The target was a DUF3783 domain-containing protein from Thermococcus.

Target sequence: MILVIGFEKEEFFKLKNILSEFKIYGVPEYCRDWVVEEVIEKAPSFKANTNWHWRKFILMHGIPNEKVKEVMKRIKLLGIPDVIFATTTPTSLTWKLEDLLNELIREDEYFRKLKEEKQKMNTFYLKIRKD

Starting nanobody, numbered sequentially along the chain: QVQLVETGGGLVQPGGSLRLSCTASGYSISRFAMNWVRQAPGKGLEWLSGINSDGSKIYYVDSVKGRFTISRDNAKNTLYLQMNSLQPDDTAVYFCAREMLIFSEGYRPAYWGQGTQVTVSS

All structures and binding outcomes here came from prediction, and none from measurement.

The first candidate carried E105Q, which removed a negative charge from the binder's CDR3 loop. The starting design, which served as the template, could not be placed reliably on the target, so E105 had no assignable contacts. The change was computed to be about neutral, and the template was kept. Placement remained uncertain.

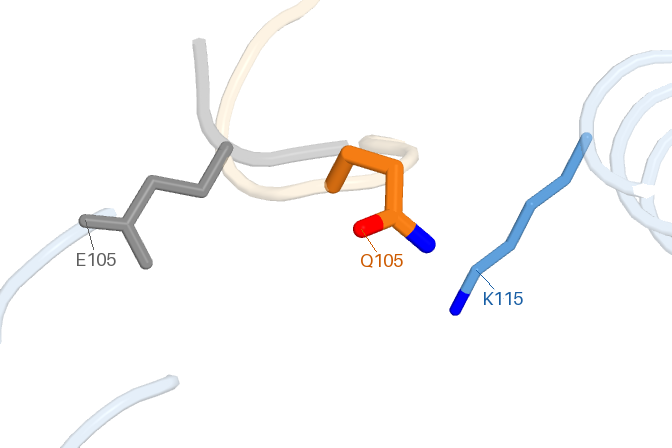
E105Q near target K115, with the old side chain gray, the new one orange and the target's residue blue. Throughout, dashed lines are the polar contacts of just the one model drawn; the description keeps to bonds found in a majority of the models.

I102N exchanged a hydrophobic CDR3 side chain, also without defined partners, for a small amide. The calculation disfavored it. No reliable binding mode emerged, so a need for nonpolar surface here could only be surmised.

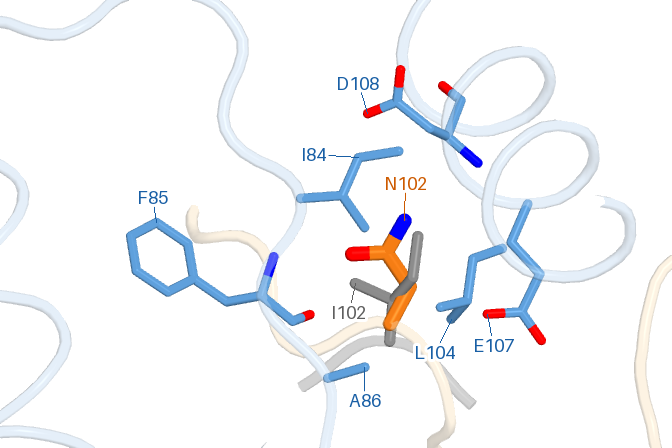
I102N among target I84, F85, L104, E107 and D108.

E105D shortened the unplaced CDR3 glutamate by one methylene while preserving its charge. The calculation was essentially indifferent. The binder still had no settled position, and neither charge nor length at this site seemed decisive.

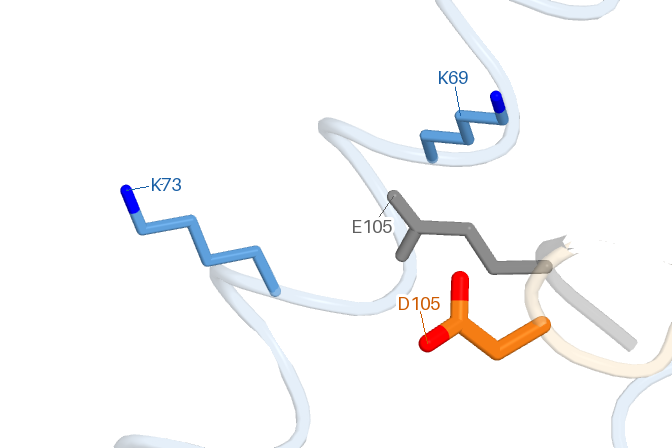
E105D with target K69 and K73.

F103D put a carboxylate in place of a CDR3 aromatic ring whose contacts were unknown. It was computed to be unfavorable. The complex remained ill defined, though losing a large, readily buried ring was a plausible cost.

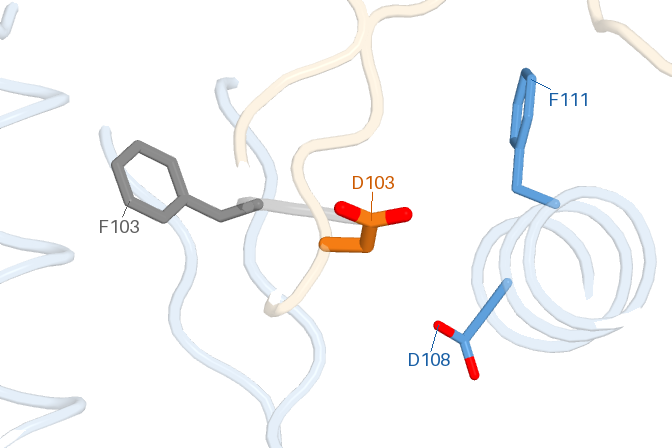
F103D with target D108 and F111.

L101F replaced a CDR3 leucine, likewise without established contacts, with a larger, flatter hydrophobe. The calculation strongly favored this candidate, and it became the template. The binder now adopted a defined position, with F101 against target T91, S92, W95, L100, E103, L104 and E107 and its backbone hydrogen-bonded to E107. The ring probably filled this largely helical site better than leucine had, anchoring the loop.

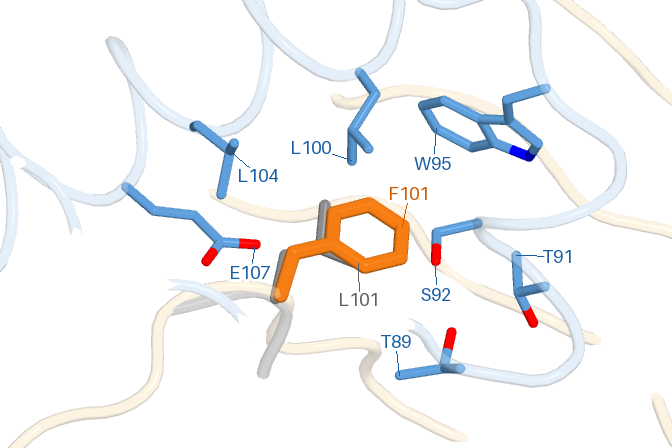
L101F among target T91, S92, W95, L100, L104 and E107.

Y59L altered a CDR2 tyrosine that lay against target W95 and hydrogen-bonded to target D99. The change was computed to be strongly unfavorable. The binder could no longer be placed with confidence, perhaps because leucine offered neither an aromatic face for the tryptophan nor a hydroxyl for the aspartate.

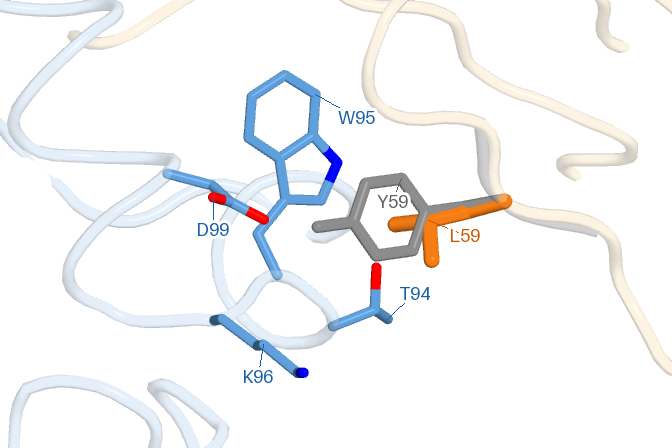
Y59L with target T94, W95, K96 and D99.

S30D+A33K+F101R introduced three charged side chains. In CDR1, the S30 backbone had bonded to target R106 and A33 had touched target W95, while F101 occupied the site between target W95, L100 and their neighbors. The calculation strongly disfavored the combination. The defined binding mode disappeared. Crowding charges into a partly nonpolar site was a likely cause, although no single change could be blamed.

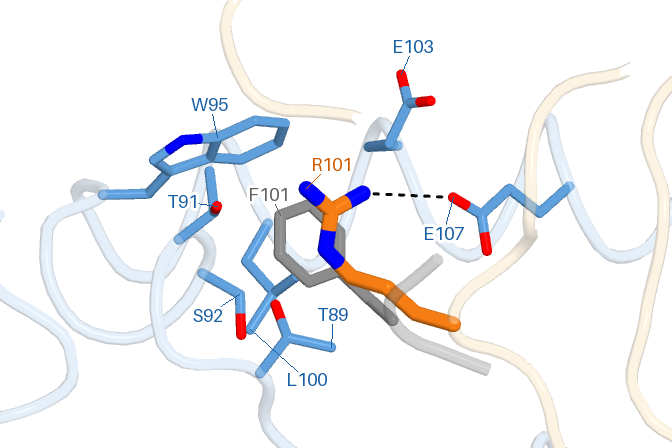
F101R among target T91, S92, W95, L100, E103 and E107.

K57R+Y59F made two conservative changes in CDR2, where K57 had rested against target D99 and Y59 had engaged both D99 and W95. The pair was computed to be strongly unfavorable. Placement again became unreliable, despite the retained charge and ring. The missing hydroxyl may have mattered, as it may have in Y59L, but the bulkier arginine could also have contributed.

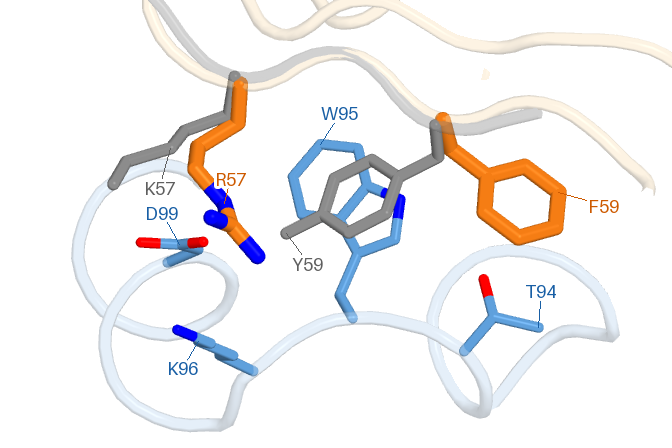
K57R+Y59F with target T94, W95, K96 and D99.

E99T shortened a CDR3 residue that hydrogen-bonded to target T89 and T91. It was disfavored by the calculation. The new threonine only grazed those residues, and an added contact between binder Y107 and target L114 did not compensate. Glutamate probably had the reach needed to accept bonds from both threonines.

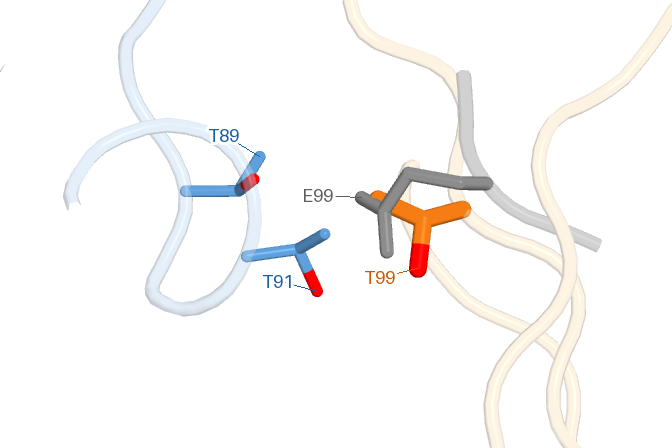
E99T beside target T89 and T91.

M100A+R108G trimmed two CDR3 side chains. M100 had leaned on target F111, whereas R108 had no persistent partner. The result was computed to be unfavorable. A100 merely brushed target E107, G108 made no lasting contact, and binder F32 left target E107, although binder N35 and W47 gained contacts around target T91. Loss of methionine's nonpolar contact was a plausible cause, as was added loop flexibility from glycine.

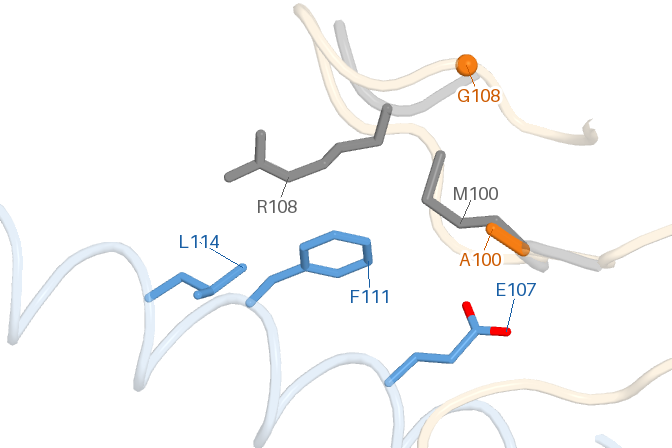
M100A+R108G with target E107, F111 and L114.

S53G+F103Y removed a hydroxyl from CDR2 and added one to CDR3. S53 had hydrogen-bonded to target E103 and R106. F103 had touched target V68, K69, M72 and T87 while pairing its backbone with the target strand at F85. The calculation favored the candidate, which became the template.

The binder shifted, leaving G53 with only a glancing contact at target T91. Y103 kept the strand pairing, lay against target V68, M72, A86 and T87, and hydrogen-bonded to target N65. Binder R31 moved away from the like charge of target K113 and, with binder F32, onto target W95. The new bond or the reduced repulsion may have helped, but the two changes were not tested separately.

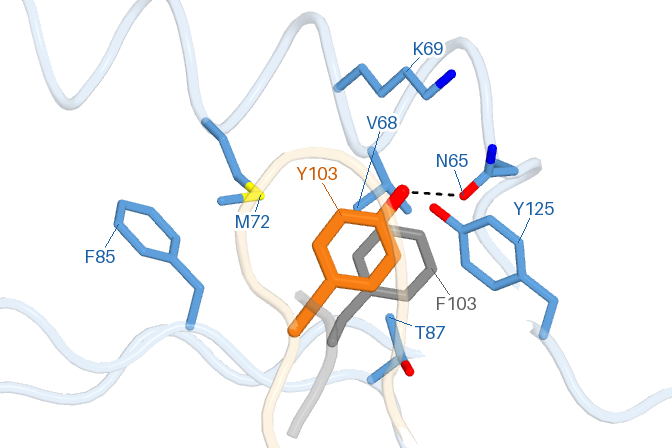
F103Y among target N65, V68, K69, M72, F85 and T87.

R31I replaced the CDR1 arginine, which now formed a salt bridge with target D99 and met target W95 through packing and a backbone hydrogen bond. The change was computed to be unfavorable. The binder shifted again, bringing I31 against target Y110 and breaking a salt bridge between binder R98 and target E103. The new nonpolar contacts apparently did not repay the lost polar ones.

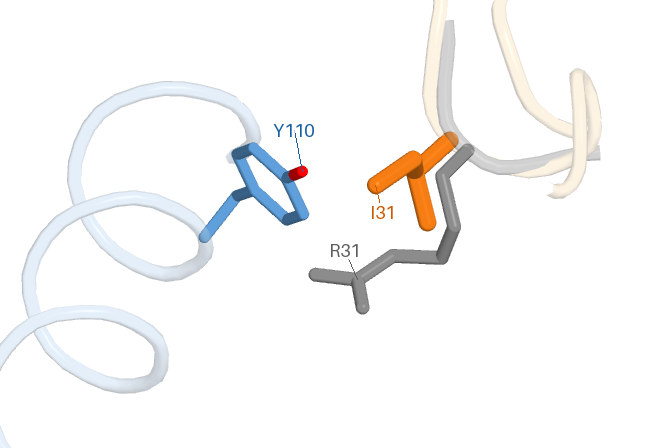
R31I beside target Y110.

F101N+G106Y+R108F redistributed the aromatic rings of CDR3. F101 had filled the site by target W95 and L100, G106 had skimmed target N65 and K69, and R108 had touched target T89. The calculation strongly disfavored this set. N101 retained target L100 and hydrogen-bonded to target E107 but no longer reached T91, S92 or W95. Y106 found no stable partner, F108 met target I128, and binder E99 lost its bonds to the threonines. Removal of the anchoring ring was the likeliest explanation, though it was not isolated.

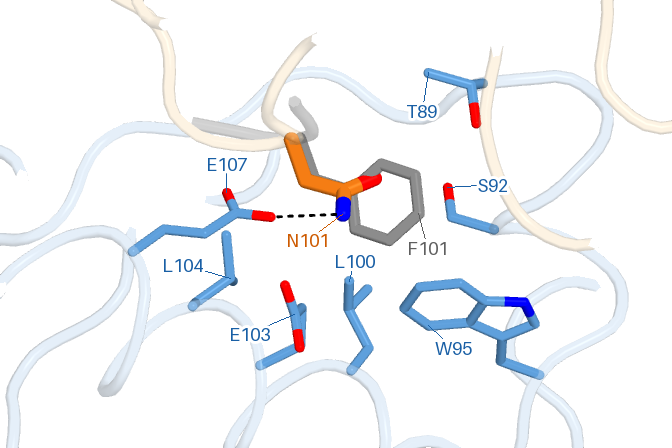
F101N among target S92, W95, L100, E103, L104 and E107.

Y103T kept a hydroxyl but removed the CDR3 ring that lay between helical target residues V68 and M72 and the strand at A86 and T87. It was computed to be strongly unfavorable. No dependable binding mode remained. Together with F103D, this suggested that the position needed aromatic bulk, which a small polar group could not supply.

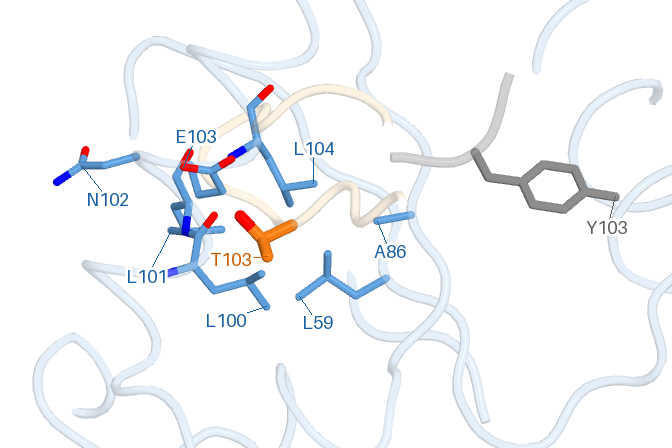
Y103T with target A86, L100, E103 and L104.

R31K+N35R+Y107L spanned two loops. In CDR1, R31 had engaged target W95 and D99, and N35 had lightly touched target L126 and I128. In CDR3, Y107 had rested on target T123 and Y125. The candidate was disfavored by the calculation. K31 only grazed target E103, R35 had no consistent partner, and L107 met target F111. Lysine's charge did not reproduce arginine's contacts, though any of the three changes could have caused the decline.

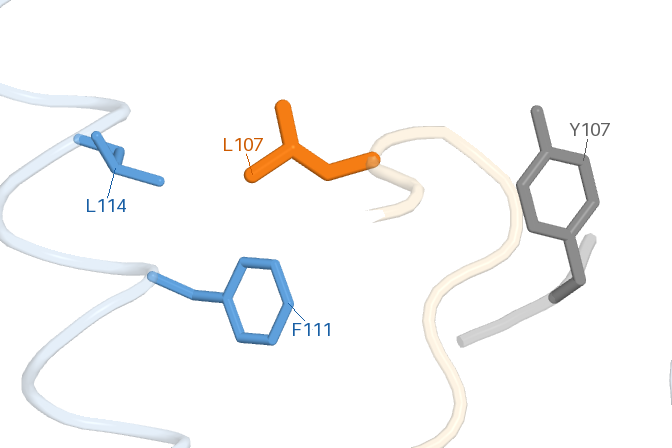
Y107L with target F111 and L114.

R31Y substituted an aromatic ring for the same CDR1 arginine, the partner of target W95 and D99. The change was computed to be favorable and was carried into the template. The binder took up a different orientation, with Y31 against target R106, E109 and Y110. Isoleucine had also reached Y110, so that contact alone was an unlikely explanation. A broad ring with a polar tip probably better suited this helical patch of charged and aromatic side chains.

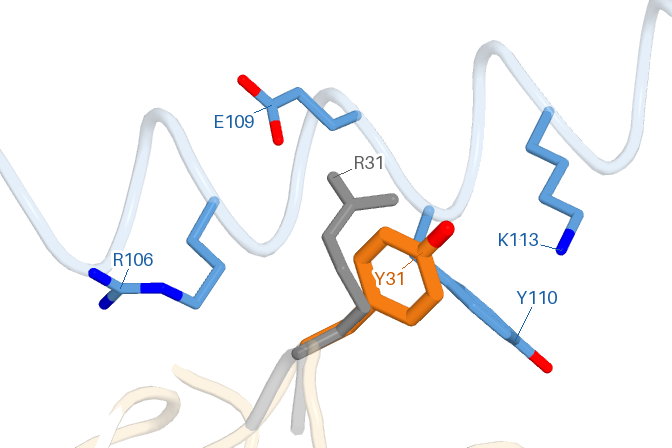
R31Y among target R106, E109, Y110 and K113.

I58T+I102R+E105P combined a change at CDR2 residue I58, which had no regular target contact, with two in CDR3. I102 had touched target I84, L104, E107, D108 and F111, and E105 had formed a salt bridge with target K69. The calculation favored the combination, making it the template.

R102 preserved a backbone bond to target E107, lay along E107 and F111, and added a salt bridge to target D108. P105 met target M72, while T58 still lacked a partner. Binder M100 gained target E107 and binder Y103 gained packing against target F85, but binder Y59 lost its bond to target D99 and F101 its packing against target E107. Unlike the asparagine tried earlier, arginine could offer both a long aliphatic stem and a complementary charge, and proline may have stiffened the loop. Their separate contributions remained unknown.

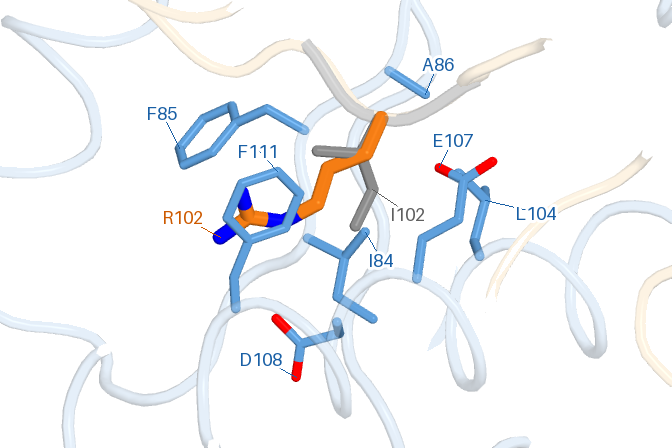
I102R among target I84, L104, E107, D108 and F111.

This candidate was the best overall. It carried R31Y+S53G+I58T+L101F+I102R+F103Y+E105P, had a confidently predicted interface, and was strongly favored over the start by the calculation.

Final sequence: QVQLVETGGGLVQPGGSLRLSCTASGYSISYFAMNWVRQAPGKGLEWLSGINGDGSKTYYVDSVKGRFTISRDNAKNTLYLQMNSLQPDDTAVYFCAREMFRYSPGYRPAYWGQGTQVTVSS

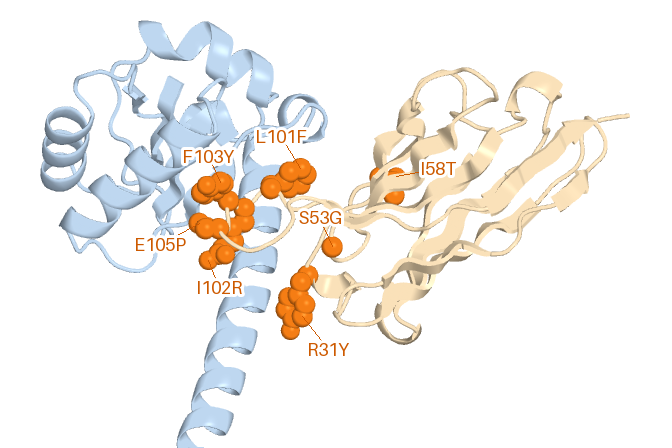
The final complex, with the target pale blue, the binder pale orange and side chains that differ from the start as orange spheres.

The predictions favored a binder built around two CDR3 rings: phenylalanine at 101, beside target W95 and L100, and an aromatic residue at 103, against target V68 and M72 with its backbone paired to F85. Around them, they favored glutamate at 99 to reach target T89 and T91. With less certainty, because the changes came in groups, they supported methionine at 100 against target F111, arginine at 102 opposite target D108, and proline at 105 against target M72.

Outside CDR3, the preferred design placed tyrosine at 31 against target Y110, alanine at 33 and tyrosine at 59 against target W95, and binder D54 and K57 in salt bridges with target R106 and D99, respectively. The predictions disfavored candidates that put small polar or charged residues in place of either CDR3 ring, shortened binder residues 99 or 100, or disturbed the binder's contacts around target W95 at positions 33, 57 and 59, even through seemingly conservative changes.